Side-chain swaps in a minibinder against a bacterial MbtH domain protein

The target was a bacterial MbtH domain protein, possibly one domain of a longer chain. Its site comprised several strands, the loops beside them and one face of a helix.

Target sequence: MNELVQRLAAEKHPVIVGGSRPTLEEFKKRVEELEYVFLTFTETRGGTDLGVRLDKKACDLSQADFQQGKGNLHLEGTLTLNYVPVRCVADIDLSTLSGSGRLIPLEEARI

Starting binder, 76 residues: SPEYKLVKLPYKTKEELFEAAEYIVENKLKFSAVKELAKKAGVPVDVDEKKYSVLNVNSGPPENGKYILLVYFKRQ

Predicted starting complex, target first:
Amino acid sequence: MNELVQRLAAEKHPVIVGGSRPTLEEFKKRVEELEYVFLTFTETRGGTDLGVRLDKKACDLSQADFQQGKGNLHLEGTLTLNYVPVRCVADIDLSTLSGSGRLIPLEEARI
Amino acid sequence: SPEYKLVKLPYKTKEELFEAAEYIVENKLKFSAVKELAKKAGVPVDVDEKKYSVLNVNSGPPENGKYILLVYFKRQ
Repeated sequence: MNELVQRLAAEKHPVIVGGSRPTLEEFKKRVEELEYVFLTFTETRGGTDLGVRLDKKACDLSQADFQQGKGNLHLEGTLTLNYVPVRCVADIDLSTLSGSGRLIPLEEARI
Repeated sequence: SPEYKLVKLPYKTKEELFEAAEYIVENKLKFSAVKELAKKAGVPVDVDEKKYSVLNVNSGPPENGKYILLVYFKRQ
């Protein structure tokens, strides 16, 4: 299995909300309307920018206050990273647009 | 035919990479949005639109001093 995927799956890592000029308003649109977000894993060489197709039924927005820019947003979604299908699980603090996340490989890739 | 395919789109800046990624997402991951960007970049899209759909976009390692947008496709 790809070494980057293994690293990001082994434990939670710091993430930030990605994209050009990430604002709370833009992030709200991506979560609620597009159901697709960008997250950057910052503790990799050069950073790792992932596009995550949200699984809306697995997300928890109940502790998020987009209007005041406070609270926690629980996100889950899917992507392919280096040909490995993965689930991304992340918790984002809306006051900082940052938090922690990890990957969960969906199928074991051939080595 | 492979389960996944990949097209790499090179950009001069990270800002341009994110603008391209955001364009694809805002156009609902349509194949035509990727084709438009690839044409502008002079990159062929060797992916059969009848057999594959756009899956997701990530950044990749820089290549030849360029920022690389990775466009993944999945077999329909």

All structures, and all gains, losses and neutral effects, were estimated by computation and not measured.

In the starting model, the binder's second strand ran alongside target Asp49, Gly51 and Arg53, forming backbone hydrogen bonds. Its first helix lay against target Ser20, Arg30, Tyr36 and Phe38, while its first and third strands met target Tyr83. Each candidate was made from, and compared with, the best design so far, called the template.

1. Serine in place of Phe18, in the binder's first helix, was predicted to be harmful. The phenylalanine had covered target Gly19, Ser20 and Asp49, whereas serine reached only Ser20. Target Asp49 also lost its salt bridge to binder Lys14 and a hydrogen bond from binder Ser59, suggesting that the ring supported the nearby polar contacts.

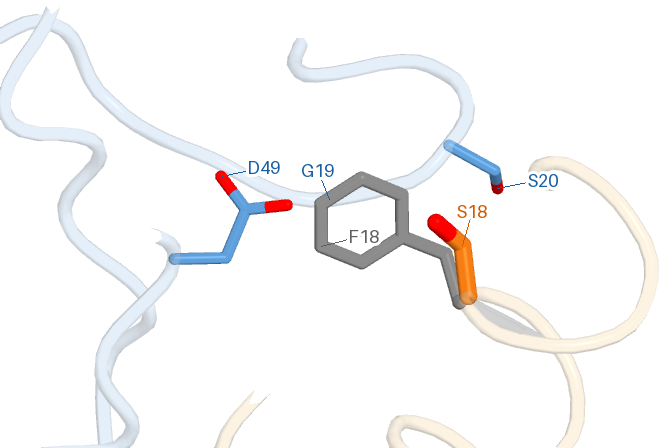
Serine (orange) in place of binder Phe18 (gray), with target Gly19, Ser20 and Asp49 (blue). Here and below, any dashes link polar atoms that lie close in one sampled model; the text counts only contacts that most of the models share.

2. Tyrosine in place of Asn56 and tryptophan in place of Asn58, both in the second strand, together scored below the template. The tyrosine added contact with target Thr80, and the tryptophan reached target Leu79 and Leu81. Between them, however, binder Val57 lost its backbone hydrogen bond with target Gly51 and its contact with target Phe38. The added bulk may have disturbed the strand pairing.

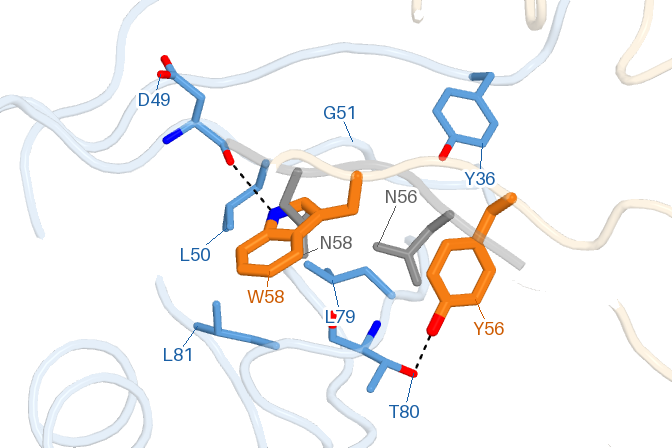
Tyrosine and tryptophan in place of binder Asn56 and Asn58, with target Gly51, Leu79, Thr80 and Leu81.

3. With asparagine in place of Tyr72, in the third strand, the binder was predicted to bind more tightly. The tyrosine had rested against target Thr80 and Tyr83 and hydrogen-bonded to the backbone of target Asn82; asparagine only grazed Thr80. Elsewhere, binder Phe18 gained contact with target Gly18 and Phe38, while binder Val25 left target Leu34. These contacts did not clearly explain the gain. This candidate became the template.

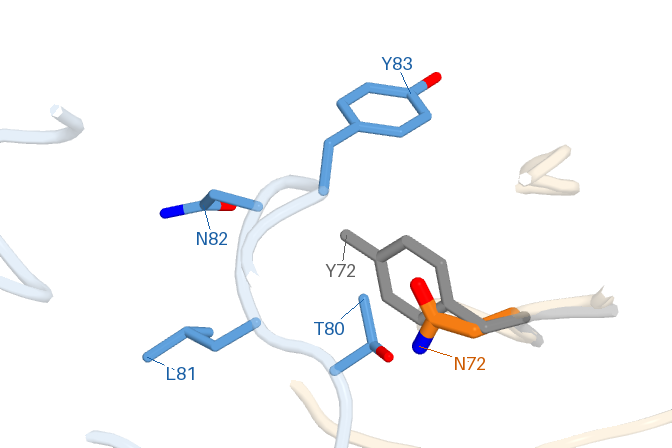
Asparagine in place of binder Tyr72, with target Thr80, Leu81, Asn82 and Tyr83.

4. Methionine in place of Asn56, combined with tryptophan in place of Asn58, lowered predicted affinity. Methionine stayed against target Leu79 but gave up the hydrogen bond to the backbone of target Thr80. Tryptophan extended from target Leu50 to Leu81 and Asn82. The extra nonpolar contact may not have repaid the lost bond, although neither swap was tested alone.

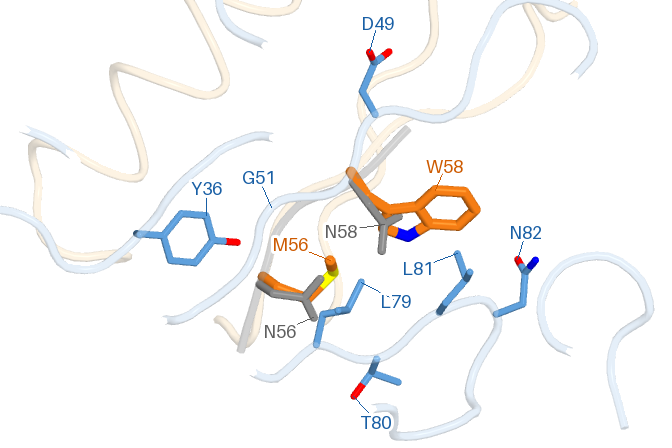
Methionine and tryptophan in place of binder Asn56 and Asn58, with target Gly51, Leu79, Thr80, Leu81 and Asn82.

5. A candidate with phenylalanine in place of Val25, in the first helix, and arginine in place of Pro61, in a loop, scored far below the template. Valine had fitted against target Tyr36 and Phe38; the larger ring met Tyr36 and Gly51 instead, and binder Glu22 and Val57 also lost touch with Phe38. The arginine brought positive charge near target Arg45. Crowding, repulsion or both could have been responsible.

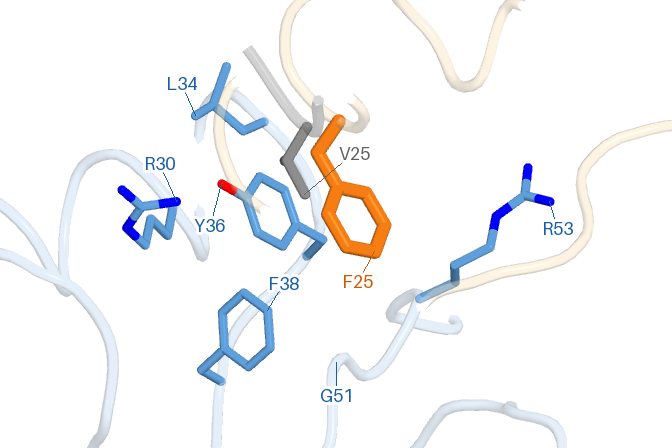
Phenylalanine in place of binder Val25, with target Leu34, Tyr36, Phe38 and Gly51.

6. Lysine in place of Glu22, in the first helix, was predicted to be very harmful. Glutamate had formed a salt bridge with target Arg30, hydrogen-bonded to the side chain and backbone of target Ser20, and lain against target Phe38. The lysine could not be placed reliably, but a positive charge would be expected to suit this carboxylate-binding spot poorly.

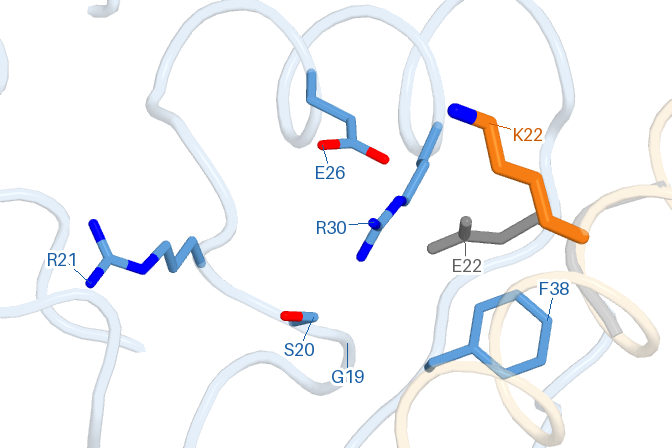
Lysine in place of binder Glu22, with target Ser20, Arg30 and Phe38.

7. Proline in place of Leu6, in the first strand, gave a much lower predicted affinity. Proline still touched target Tyr83, but neighboring binder Tyr4 no longer did. Because proline lacks a backbone amide hydrogen and fits strands poorly, it may have distorted the segment presenting both residues.

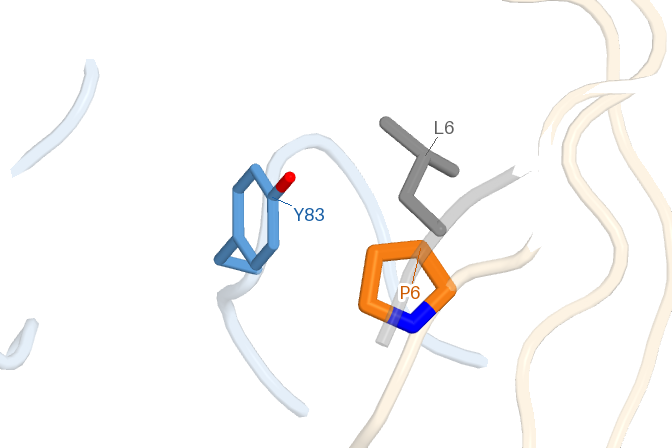
Proline in place of binder Leu6, with target Tyr83.

8. With histidine in place of both Glu22 and Asn58, the binder was predicted to bind far more weakly. The positions of both histidines were too uncertain to assign contacts. Removing the carboxylate that engaged target Ser20 and Arg30 was a plausible cause, but its effect could not be separated from that of replacing Asn58, which had adjoined target Leu50.

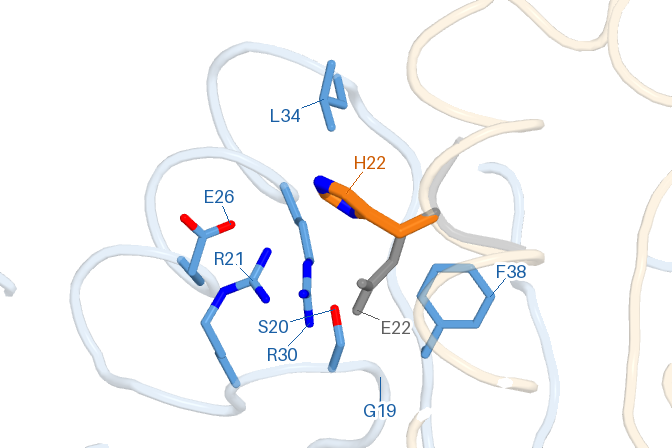
Histidine in place of binder Glu22, with target Ser20, Arg30, Leu34 and Phe38.

9. Valine in place of both Asn56 and Ser59, in the second strand, scored far below the template. Val56 touched target Tyr36 and Leu79 but made no hydrogen bond to target Thr80. Val59 remained beside target Asp49 without serine's backbone and side-chain hydrogen bonds. Although valine generally suits strands, this stretch appeared to depend on polar contacts.

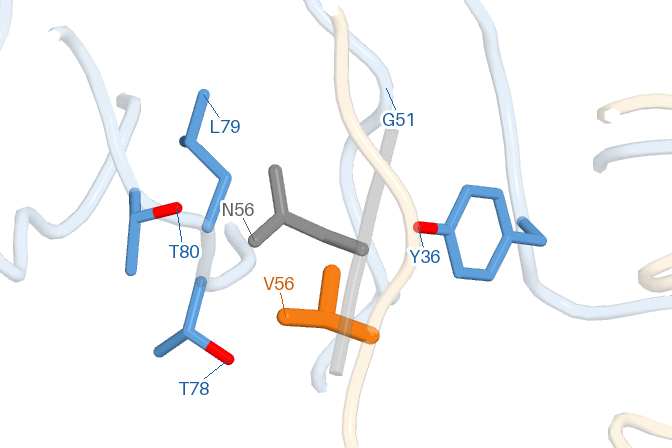
Valine in place of binder Asn56, with target Tyr36, Leu79 and Thr80.

10. Aspartate in place of Glu22 sharply lowered predicted affinity. It retained the salt bridge with target Arg30 and the hydrogen bonds to target Ser20, but the shorter side chain no longer lay against target Arg30 and Phe38. Charge alone therefore seemed insufficient, and glutamate's extra methylene probably supplied useful reach and packing.

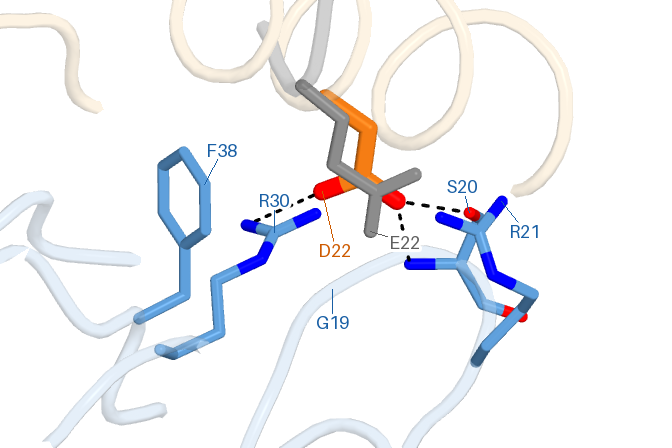
Aspartate in place of binder Glu22, with target Ser20, Arg30 and Phe38.

11. Alanine in place of Leu6 was predicted to be harmful. The contact with target Tyr83 persisted, but a methyl group presumably covered less of the ring than leucine had. The penalty was smaller than with proline, consistent with alanine leaving the strand's backbone chemistry intact.

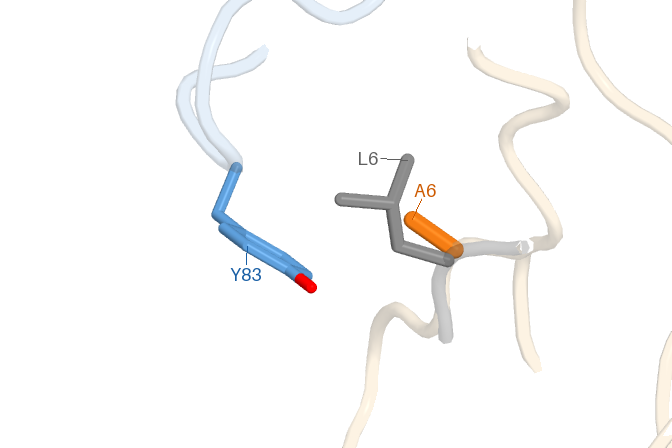
Alanine in place of binder Leu6, with target Tyr83.

12. The candidate carrying tryptophan in place of Pro61 scored far below the template. Proline had only brushed target Arg45, whereas tryptophan lay against it, so the local contacts did not account for the loss. Proline may have held the binder's loop in a useful shape, which would also fit the earlier result involving arginine there.

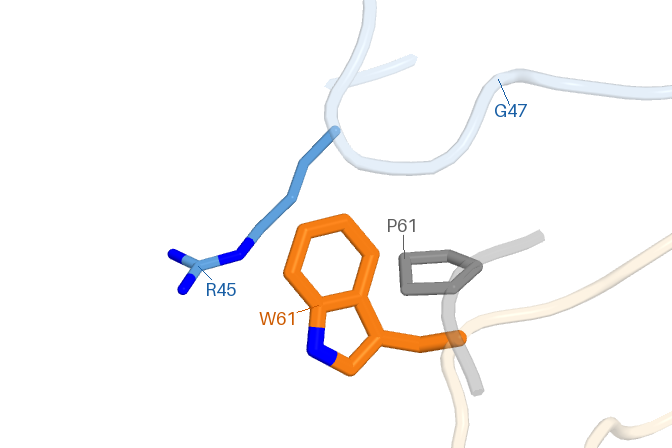
Tryptophan in place of binder Pro61, with target Arg45 and Gly47.

13. Serine in place of Leu55, in the second strand, was predicted to be harmless, scoring about level with the template. The hydrogen bond to target Arg53 came from the binder's backbone and survived the swap. Binder Phe18 lost contact with target Gly18 and Phe38, as did binder Tyr4 with target Tyr83, so similar shifts were doubtful explanations for earlier penalties. The template kept Leu55.

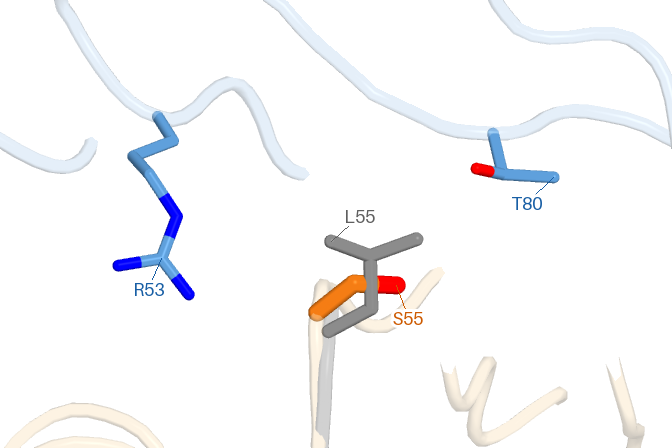
Serine in place of binder Leu55, with target Arg53 and Thr80.

14. With serine in place of Val57 and histidine in place of Asn58, predicted affinity was much higher. Serine gave up valine's contact with target Phe38, but its backbone remained hydrogen-bonded to target Tyr36 and Gly51. Histidine spanned target Leu50 and Leu81, where asparagine had reached only Leu50. Nearby, binder Leu55 settled against target Arg53 and binder Asn56 against target Tyr36. The pair may have seated the strand better, but neither swap could be credited alone. Both joined Asn72 in the new template.

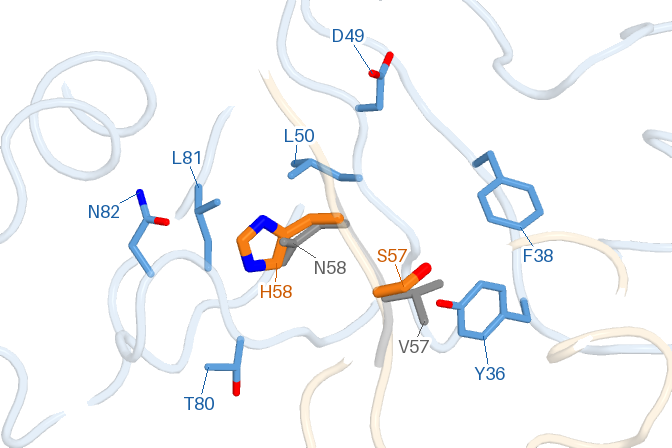
Serine and histidine in place of binder Val57 and Asn58, with target Tyr36, Phe38, Leu50 and Leu81.

15. Tyrosine in place of Ser59 produced a binder predicted to bind much more weakly. The ring contacted target Phe38 and Asp49, but the backbone and side-chain hydrogen bonds to Asp49 disappeared. Further along, binder Leu55 and Asn56 lost hydrogen bonds to target Arg53 and Gly51, respectively. A bulky residue here probably pried the paired strands apart.

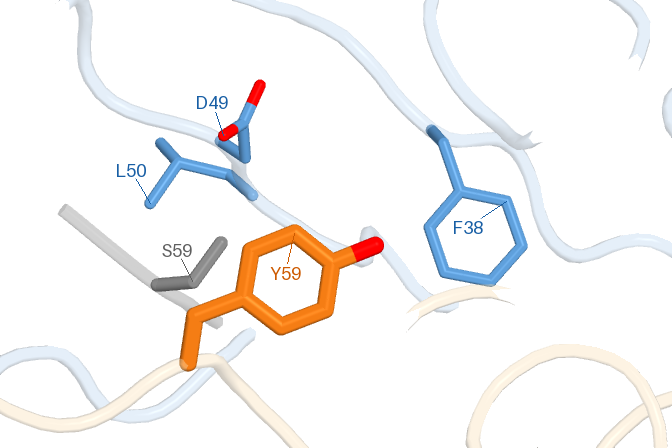
Tyrosine in place of binder Ser59, with target Phe38, Asp49 and Leu50.

16. Asparagine in place of Ser57 scored below the template. It preserved the position's backbone hydrogen bonds and added a side-chain bond to target Tyr36, while binder Asn56 lost its bond to the backbone of target Gly51. Polarity alone did not seem to be enough; serine, smaller than either asparagine or valine, may simply have fitted better.

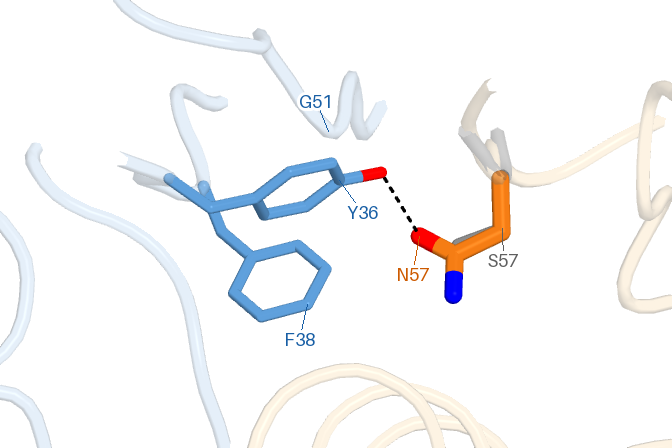
Asparagine in place of binder Ser57, with target Tyr36, Phe38 and Gly51.

17. Glutamine in place of His58, together with tyrosine in place of Asn72, was predicted to be strongly harmful. Glutamine still touched target Leu50 and Leu81. The restored tyrosine reached target Tyr83 and exchanged asparagine's hydrogen bond to the backbone of target Thr80 for bonds to that of Asn82 and Tyr83. Binder Leu55 no longer rested against target Arg53. The contacts offered little explanation, although the direction agreed with the earlier preference for Asn72; glutamine's share remained unknown.

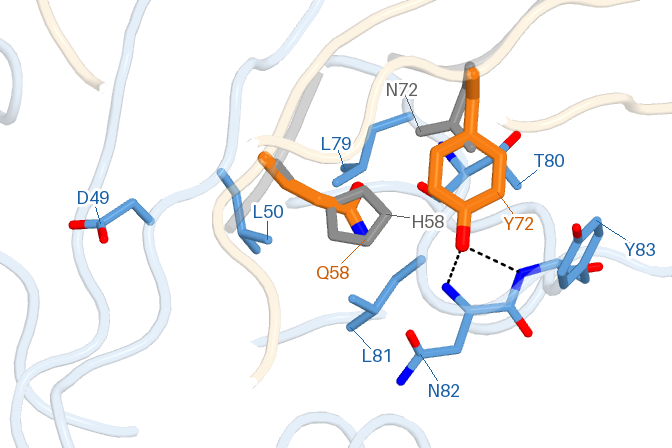
Glutamine and tyrosine in place of binder His58 and Asn72, with target Leu50, Thr80, Leu81, Asn82 and Tyr83.

The best design overall was candidate 14, which carried Ser57, His58 and Asn72. It scored far above the starting binder, and its interface was predicted with confidence.

Final sequence: SPEYKLVKLPYKTKEELFEAAEYIVENKLKFSAVKELAKKAGVPVDVDEKKYSVLNSHSGPPENGKYILLVNFKRQ

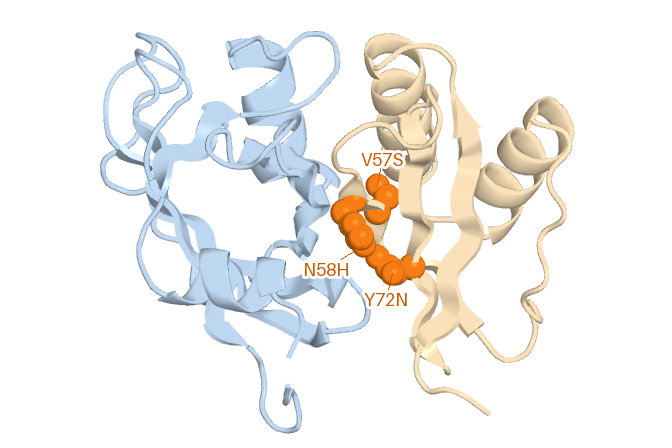
The whole final complex, with the target pale blue, the binder pale orange and the side chains that differ from the start as orange spheres.

Overall, the predictions favored a binder whose second strand stayed hydrogen-bonded along target Asp49, Gly51 and Arg53. On that strand they preferred asparagine at 56, bonding to the target backbone, small serines at 57 and 59, and histidine at 58 across target Leu50 and Leu81, although the histidine's contribution was never isolated. Position 55, which bonded through its backbone, accepted leucine or serine.

On the binder's helix, the predictions favored glutamate at 22, with both the charge and the length to engage target Ser20, Arg30 and Phe38. It was flanked by the ring of Phe18, over target Gly19, Ser20 and Asp49, and by compact Val25, against target Leu34, Tyr36 and Phe38. Elsewhere, the preferred residues were leucine at 6 against target Tyr83, asparagine at 72 beside target Thr80, and proline at 61.

The predictions argued against shortening Glu22 or reversing its charge, shrinking Phe18 or Leu6, putting proline in the first strand, and adding bulk at binder positions 57, 59 or 61. Tryptophan at 58, phenylalanine at 25 and replacements for Asn56 were also disfavored, though only in combination with other swaps. Extra side-chain contact did not raise predicted affinity when it came at the cost of backbone pairing.